The surface this binder covers is made of an exposed β-strand near the target's C-terminus, the face of a neighbouring helix, and the loops around them. The target is the universal stress protein UspA related nucleotide-binding protein from Halobacteriales, possibly a single domain of it.

Target sequence: MYDTIIVPTDGSDAAQSAVEHGISQAGAHDARLFFLAVVEMSGSTASEAHRGEAVEEKRTAKREVVDALVGEATEAGVDAEGIVEVGIPSRVIVEEATDRGIDMIIMGTQARSGVGRFLFGSVTDQVIQDGEIPVLAIQS

The starting design is a minibinder of 72 residues: LNEEDEHTIHVLVKGPEPLTPELKKEIIKKYGLTLESSPAELISAVVEKAKEKGSSYSFKLSDIRKAIEELQ

In silico complex, binder last:
Amino acid sequence: MYDTIIVPTDGSDAAQSAVEHGISQAGAHDARLFFLAVVEMSGSTASEAHRGEAVEEKRTAKREVVDALVGEATEAGVDAEGIVEVGIPSRVIVEEATDRGIDMIIMGTQARSGVGRFLFGSVTDQVIQDGEIPVLAIQS
Amino acid sequence: LNEEDEHTIHVLVKGPEPLTPELKKEIIKKYGLTLESSPAELISAVVEKAKEKGSSYSFKLSDIRKAIEELQ
Repeated sequence: MYDTIIVPTDGSDAAQSAVEHGISQAGAHDARLFFLAVVEMSGSTASEAHRGEAVEEKRTAKREVVDALVGEATEAGVDAEGIVEVGIPSRVIVEEATDRGIDMIIMGTQARSGVGRFLFGSVTDQVIQDGEIPVLAIQS
Repeated sequence: LNEEDEHTIHVLVKGPEPLTPELKKEIIKKYGLTLESSPAELISAVVEKAKEKGSSYSFKLSDIRKAIEELQ
């Protein structure tokens, strides 16, 4: 029985497949659905003040993305909420899933010839090490 | 054929294991999967098996549906 599902999204086409699967799974289980967007903390060469402004602009952009996805889920009759966090994506995803008692993580992966999914590798390793939350990775 | 049925889905719990034809048949029978089962029902059955076995599986929905057809 799955009561809570989280769908991390980076706005890519691969993430849209995960969004669709997340809505479908949440509907089938009467689960609460969370969309998570992460503003990556990247290299630290920018000044702290300048970096703070860039982060807030990205946070606002990510809020718009997750709000639109909540709209999609609501049209499908699914109870959904959008979350925007700043950090290292794999760590944020595991932390949010743990803190909220998430039963399933659904995320997309970009298909590339000869190149693995770096983010999904990190999330996979972290989830396996930390325990019992299944990850459903959608490769289009 | 549905394009979403051709996406590769990775159910990631623990170490990878093959989703063999025998295991697909086992899942289909245990969870009563039919050609009318929703994508969510098909996926949930594989997730439950992965949790039970402590495994990870990679598959396409089209391959599960084909296995259902073969059991009819």

All structures here are computed, and each reported shift in binding is a prediction model's rating of that variant's interface, with nothing measured.

The binder's first strand pairs with the target's strand, making backbone hydrogen bonds from Thr8, His10 and Leu12 to target Gln139, Ala137 and Val135. The binder's second helix lies across target Gln25, His29 and Tyr2. Each round alters the best design so far, called the incumbent, and is compared with it. A variant takes over only if it scores clearly higher.

Round 1 makes the change Glu48→Phe in the binder's second helix, and predicted affinity decreases sharply. Glu48 hydrogen-bonds to target Tyr2, which a phenyl ring cannot do. The model finds no reliable placement for the variant, so new contacts cannot be read. Losing the polar group or adding bulk could be responsible.

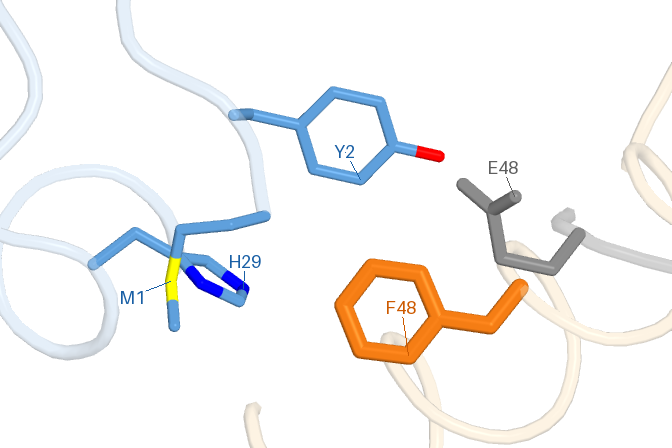
Glu48→Phe near target Met1, Tyr2 and His29, with the old side chain gray, the new one orange and target residues blue. Only one of the repeated predictions is pictured each time, with dashes for its possible hydrogen bonds; only those that persist from model to model count as bonds in the text.

In round 2, Ser44→Thr scores far above the starting design. Ser44, on the same helix, hydrogen-bonds to target Gln25 and His29. Threonine keeps that bonding and also rests against His29, so its extra methyl group probably fills space at no polar cost. Nearby, binder Glu48 settles against target Tyr2, while binder Val47 loses touch with target Met104. Thr44 is carried forward.

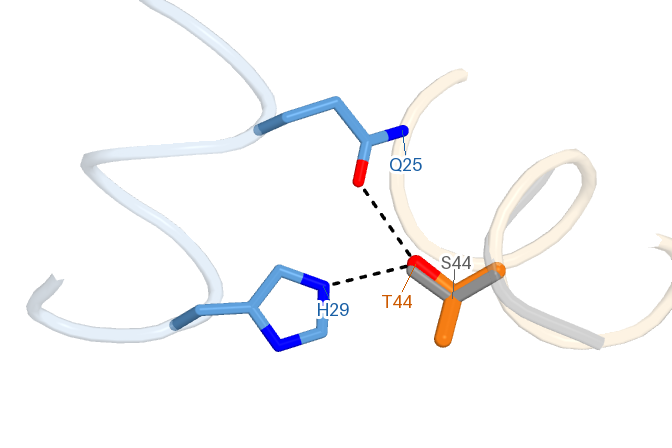
Ser44→Thr with target Gln25 and His29.

Round 3 tries Val11→Gln in the binder's first strand, with a large decrease in predicted affinity. Val11 makes a nonpolar contact with target Leu136, whereas the glutamine variant cannot be positioned with confidence. A long polar side chain is plausibly a poor substitute for a compact, strand-favoring one here.

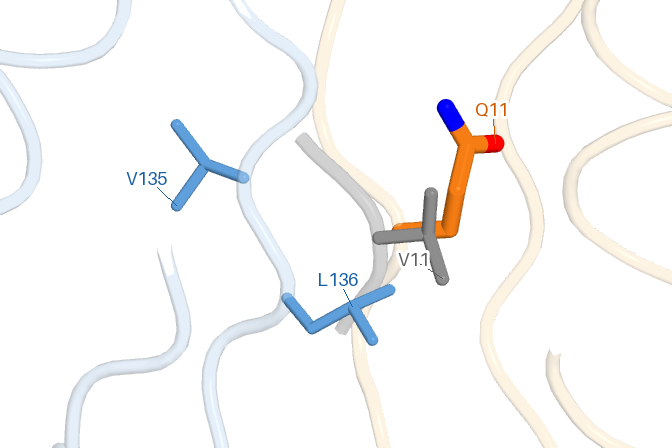
Val11→Gln with target Val135 and Leu136.

Glu48→Ser, in round 4, scores below the incumbent. Serine still hydrogen-bonds to target Tyr2 but no longer lies against it, and it removes a negative charge. New contacts elsewhere, including binder Leu12 with target Ile128, do not compensate. A hydrogen bond alone seems insufficient at this position.

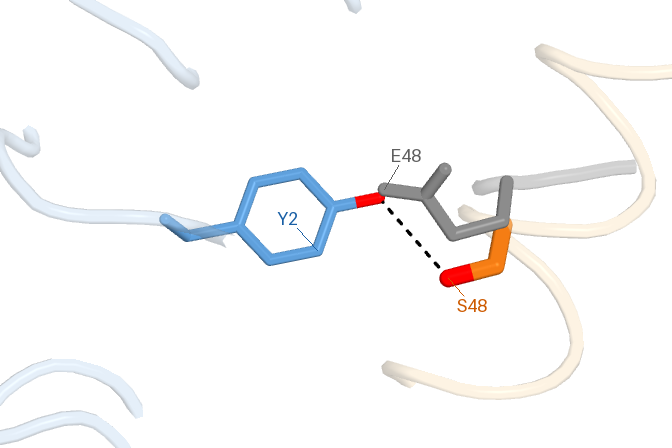
Glu48→Ser beside target Tyr2.

Round 5 brings His7→Gln, in the loop before the binder's first strand, and predicted affinity increases. His7 hydrogen-bonds to target Ser17 and leans on target Gln139 and Ser140. Glutamine gives up the leaning contacts and bonds to both Ser17 and His21 on the target's helix. Its flexible amide, able to donate and accept, appears well suited to bridging them. Binder Ile9 also meets target Leu136, and Val47 regains target Met104. Gln7 joins the incumbent.

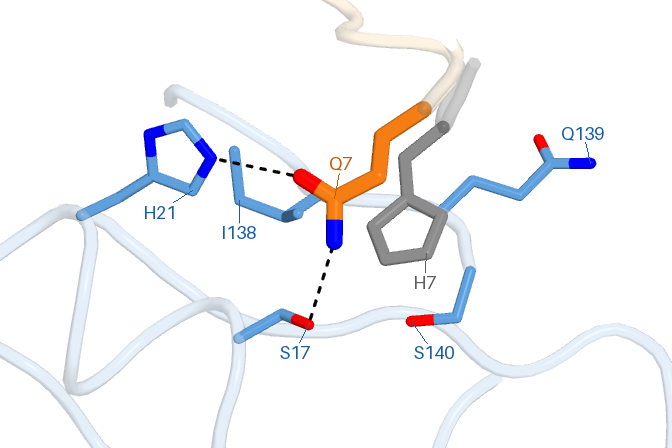
His7→Gln among target Ser17, His21, Ile138, Gln139 and Ser140.

With Val47→Leu in round 6, predicted affinity is essentially unchanged. Either side chain fits from the second helix against target Tyr2, Met104 and Pro134, suggesting that this largely nonpolar patch has some latitude in size. Binder Lys51 gains a hydrogen bond to target Tyr2, and binder Val13 leaves target Pro134. The incumbent keeps valine.

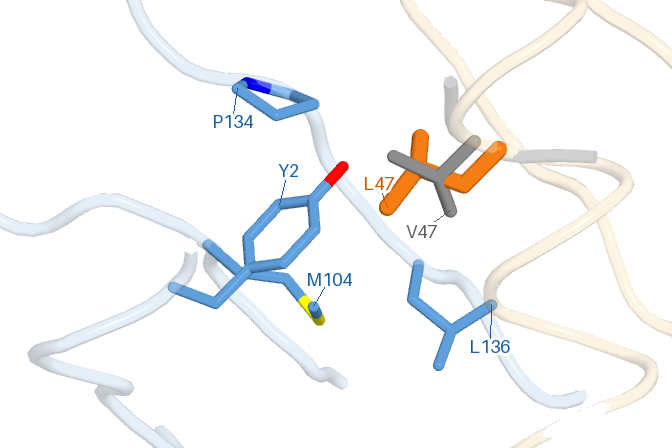
Val47→Leu with target Tyr2, Met104, Pro134 and Leu136.

Round 7 tests Val11→Ala, which scores far below the incumbent. Where valine sits against target Leu136, alanine only grazes that residue and Val135. Taken with the glutamine result, this suggests that the position needs nonpolar bulk, valine's preference for strands, or both.

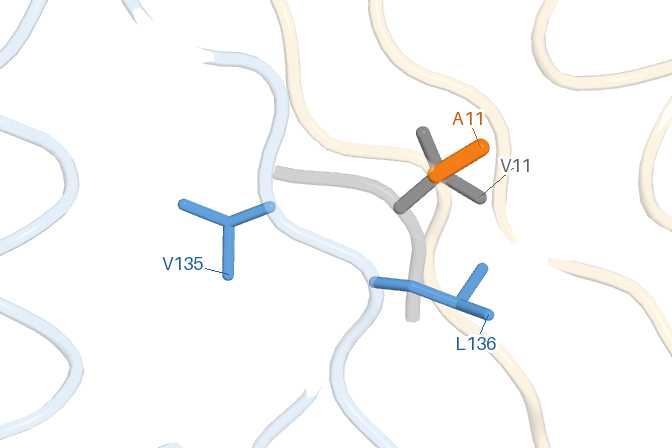
Val11→Ala next to target Val135 and Leu136.

Ile64→Val, the change in round 8, scores level with the incumbent and is not kept. The position lies in the binder's third helix, and neither residue has a persistent contact with the target, so trimming a methyl group there understandably matters little.

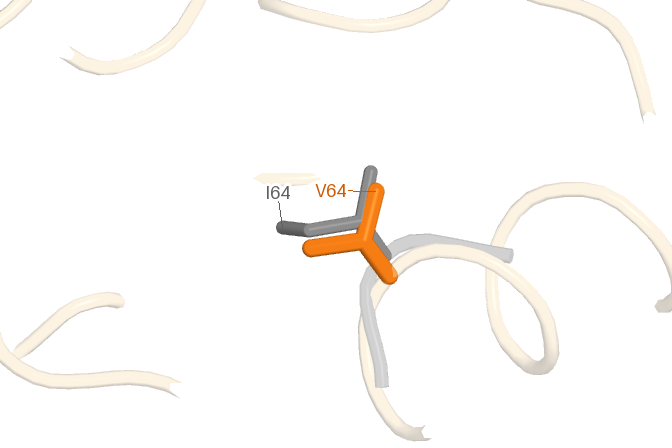
Ile64→Val, with no target residue near enough to be drawn.

Round 9 combines Glu3→Lys/Glu4→Trp/Leu12→Ile/Val47→Leu, and predicted affinity increases. In the incumbent, neither glutamate of the binder's N-terminal loop holds a steady contact. Now Lys3 forms a salt bridge with target Glu20, and Trp4 lies over target Glu20, His21 and Ser24. Ile12 retains the backbone bond to target Val135 and contact with Phe120, trading target Thr124 for Ile128. Leu47 touches target Tyr2 and Met104 but leaves Pro134.

Opposite charges and a broad ring on the target's helix are an attractive explanation, especially as Val47→Leu was neutral alone, but no single change can be credited. All four are carried forward.

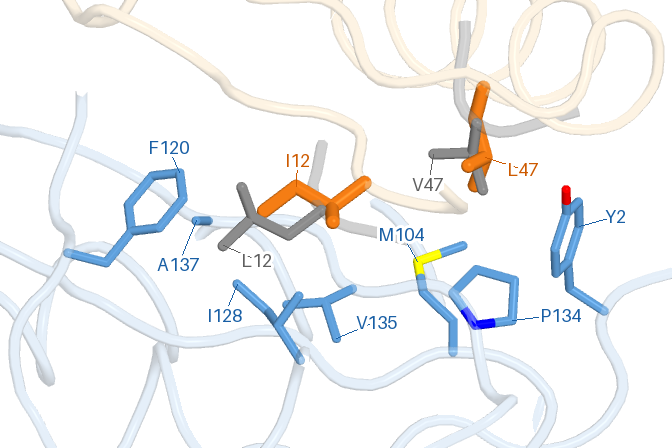
Leu12→Ile and Val47→Leu with target Tyr2, Met104, Phe120, Ile128, Pro134, Val135 and Ala137.

Round 10 applies Gln7→Ala/His10→Phe/Ile12→Val/Ile43→Tyr, and the variant falls far below the incumbent. Ala7 cannot hydrogen-bond to target Ser17 and His21 as glutamine does. Phe10 loses the side-chain bond to target Gln139, and Val12 no longer reaches target Phe120. Tyr43, in the second helix, keeps target Leu136 while extending to Gln25 and bonding to His21, and binder Thr44 loses its bond to Gln25. The blame cannot be divided from this variant alone.

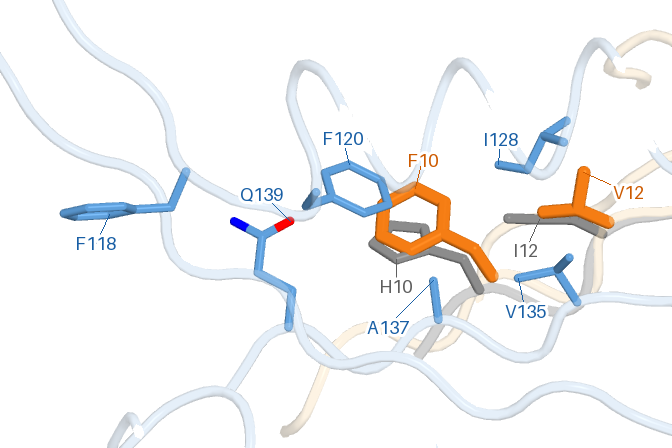
His10→Phe and Ile12→Val with target Phe118, Phe120, Ile128, Val135, Ala137 and Gln139.

In round 11, Gln7→Lys decreases predicted affinity steeply. The model is unsure where this variant sits, so its contacts are unknown. Lysine is longer, charged and unable to accept a hydrogen bond, so it probably cannot reproduce glutamine's bridge between target Ser17 and His21.

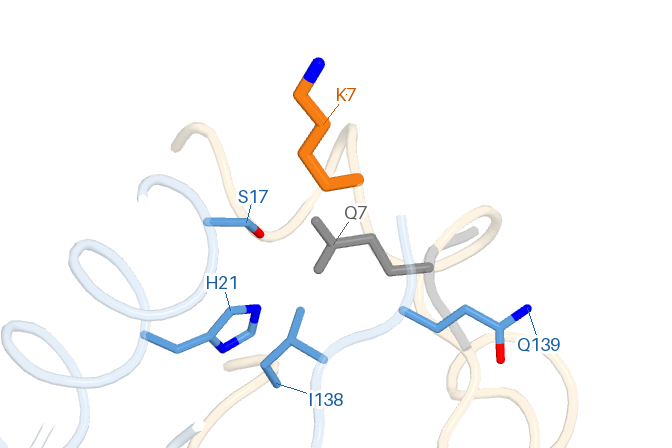
Gln7→Lys, overlaid on the earlier design's pose, with target Ser17, His21, Ile138 and Gln139.

Round 12 takes His10→Phe by itself, and it scores about even with the incumbent. The backbone bond to target Ala137 survives, as does contact with Phe120. The side-chain bond to target Gln139 goes, but the ring reaches target Ala111 and Phe118, and binder Thr8 picks up a bond to Gln139. These gains and losses seem to cancel, making Phe10 an unlikely sole cause of the drop in round 10. His10 stays.

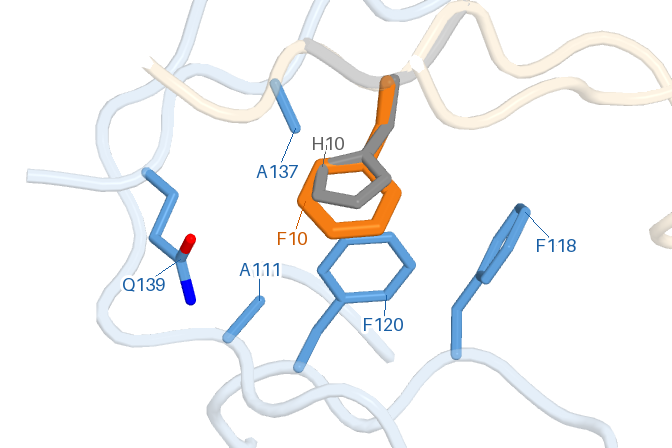
His10→Phe among target Ala111, Phe118, Phe120, Ala137 and Gln139.

Glu48→Asp in round 13 leaves predicted affinity about where it was, and Glu48 is retained. Like serine, aspartate keeps the hydrogen bond to target Tyr2 without lying against it. Since only serine lowers the score, the negatively charged carboxylate probably matters more than side-chain length.

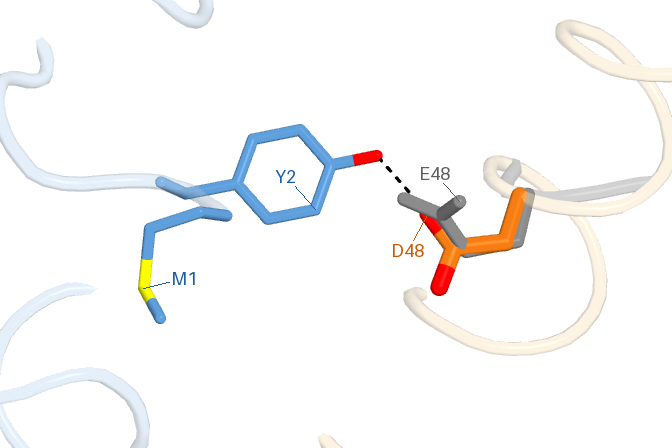
Glu48→Asp with target Met1 and Tyr2.

Round 14 introduces Leu47→Glu and scores far below the incumbent. Glutamate touches the same target residues as leucine, Tyr2 and Met104, but putting a charge in a nonpolar patch likely costs it favorable contact with water. Neighbouring binder Glu48 also abandons target Tyr2 for the backbone of Met1. Touching the same partners does not guarantee compatible chemistry.

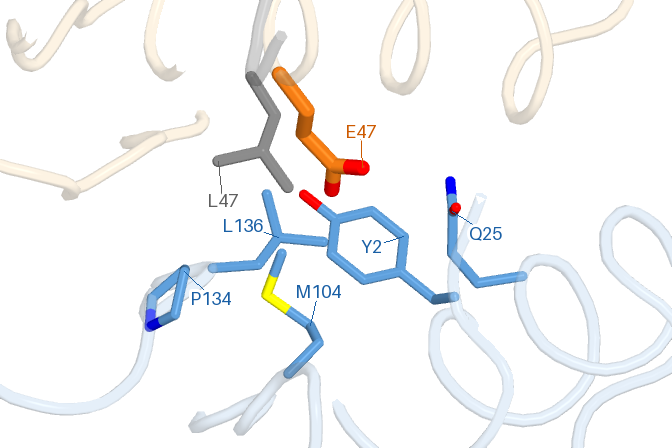
Leu47→Glu with target Tyr2, Gln25, Met104, Pro134 and Leu136.

For Gln7→Asn, in round 15, the decrease in predicted affinity is large. No dependable arrangement of the complex emerges, so the reason must be inferred. Asparagine has glutamine's amide on a chain one carbon shorter, perhaps too short to span target Ser17 and His21. Shortening is tolerated at binder position 48, but not here.

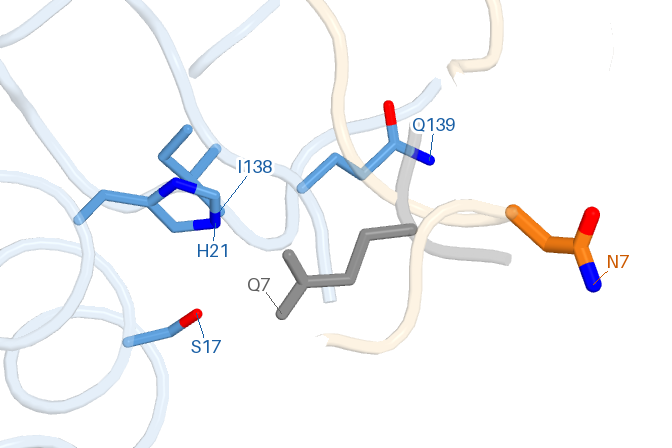
Gln7→Asn, superimposed on the earlier design's pose, with target Ser17, His21, Ile138 and Gln139.

Round 16 makes Ile9→Phe in the binder's first strand, with no appreciable shift in predicted affinity. Isoleucine contacts target Ile138, and the ring adds target His21 and Leu136. There is evidently room for a larger hydrophobic group, though the contacts do not explain why it earns nothing. Ile9 remains.

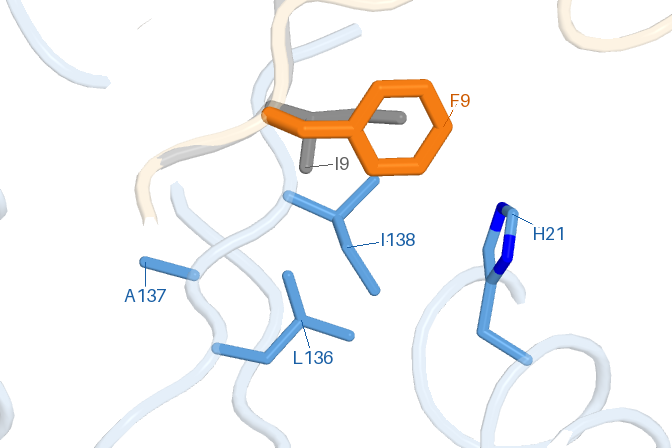
Ile9→Phe with target His21, Leu136, Ala137 and Ile138.

Ile43→Lys, in round 17, scores far below the incumbent. Isoleucine covers target Leu136, while lysine turns away to hydrogen-bond with target His21 and Gln25. Binder Ile9 and Val11 now contact Leu136, without rescuing the score. The new polar bonds probably fail to pay for placing a charge where a hydrophobic group sat.

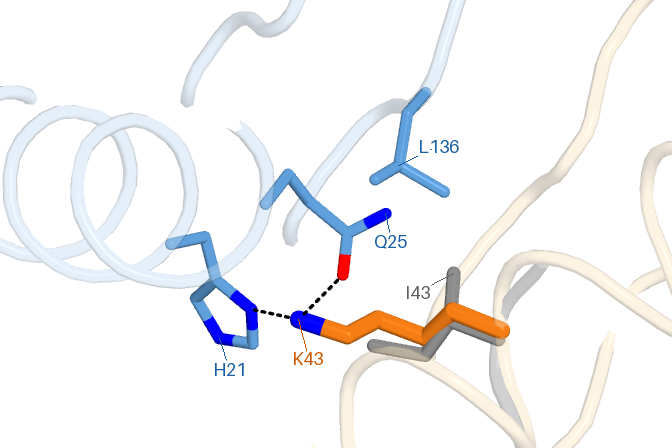
Ile43→Lys with target His21, Gln25 and Leu136.

Round 18 restores an earlier residue with Ile12→Leu, and predicted affinity holds steady. Both isomers nestle against target Phe120, Ile128 and Val135 and keep the backbone bond to Val135. With positions 12 and 47 each neutral in isolation, the gain in round 9 more likely comes from Lys3, Trp4 or the two together. The incumbent keeps Ile12.

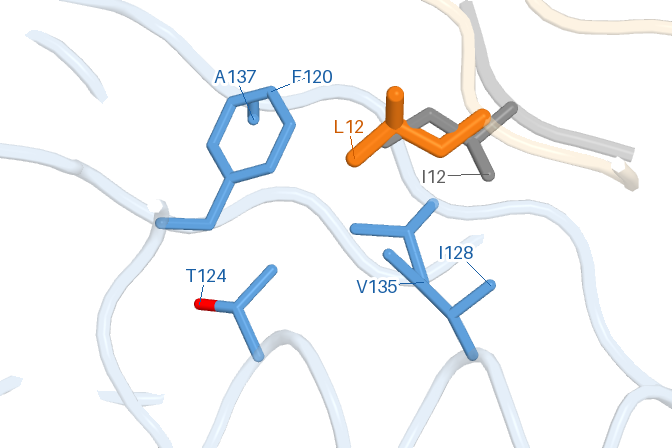
Ile12→Leu with target Phe120, Thr124, Ile128, Val135 and Ala137.

In round 19, Gln7→Phe/Ile9→Leu/Ile12→Leu/Glu48→Arg decreases predicted affinity greatly. Leu9 and Leu12 keep their predecessors' partners. Phe7 rests on target Ile138 and Ser140 in place of bonding to Ser17 and His21, and Arg48 leaves target Tyr2, only brushing Met1. Binder Thr44 also loses its bond to target Gln25. Earlier single changes make positions 7 and 48 the likely culprits, although this variant cannot separate them.

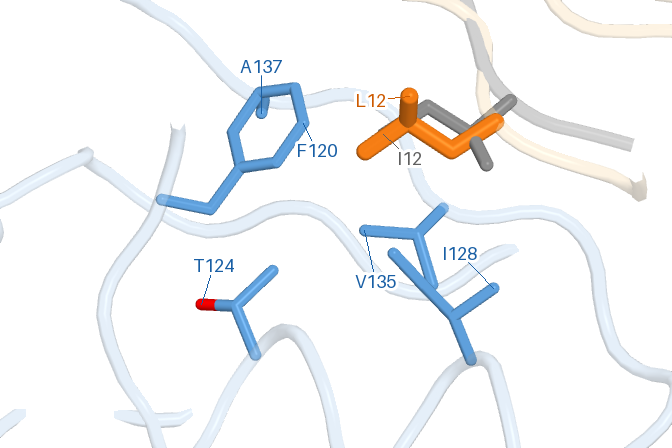
Ile12→Leu, one of the combined changes, beside target Phe120, Thr124, Ile128, Val135 and Ala137.

The best design overall is the one from round 9, carrying Glu3→Lys/Glu4→Trp/His7→Gln/Leu12→Ile/Ser44→Thr/Val47→Leu. It scores far above the starting design, and its interface is predicted with confidence.

Final sequence: LNKWDEQTIHVIVKGPEPLTPELKKEIIKKYGLTLESSPAELITAVLEKAKEKGSSYSFKLSDIRKAIEELQ

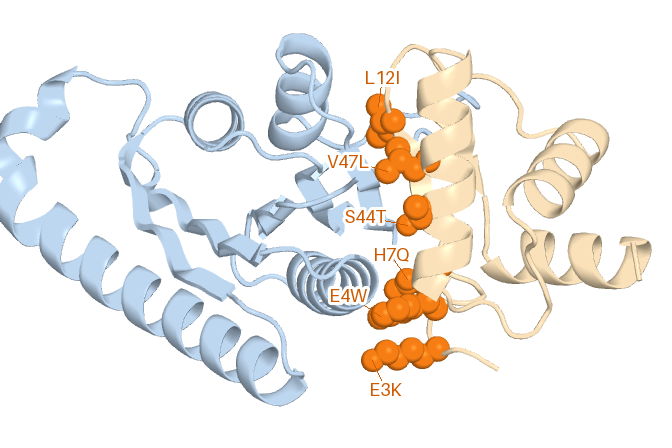
The whole final complex, target pale blue and binder pale orange, with side chains that differ from the start as orange spheres.

For this target, the predictions favor a binder strand paired with target Val135, Ala137 and Gln139 and furnished with mostly nonpolar side chains. Binder position 11 does best with valine. There is more freedom at position 9 (isoleucine or phenylalanine), position 10 (histidine or phenylalanine) and position 12 (leucine or isoleucine). From the binder's second helix, they favor isoleucine at 43 over target Leu136, and valine or leucine at 47 against target Tyr2 and Met104.

Around this nonpolar centre, the favored polar groups are specific: glutamine at binder position 7 for target Ser17 and His21, threonine at 44 for target Gln25 and His29, and glutamate or aspartate at 48 for target Tyr2. Lysine at 3 and tryptophan at 4, near target Glu20, are supported only as part of a combination.

The predictions argue against glutamate at 47, lysine at 43, a small or polar residue at 11, lysine or asparagine at 7, and loss of the carboxylate at 48. Extra contacts alone are a poor guide, and the better-scoring designs keep charges out of the nonpolar patches while giving the target's polar groups partners of suitable reach.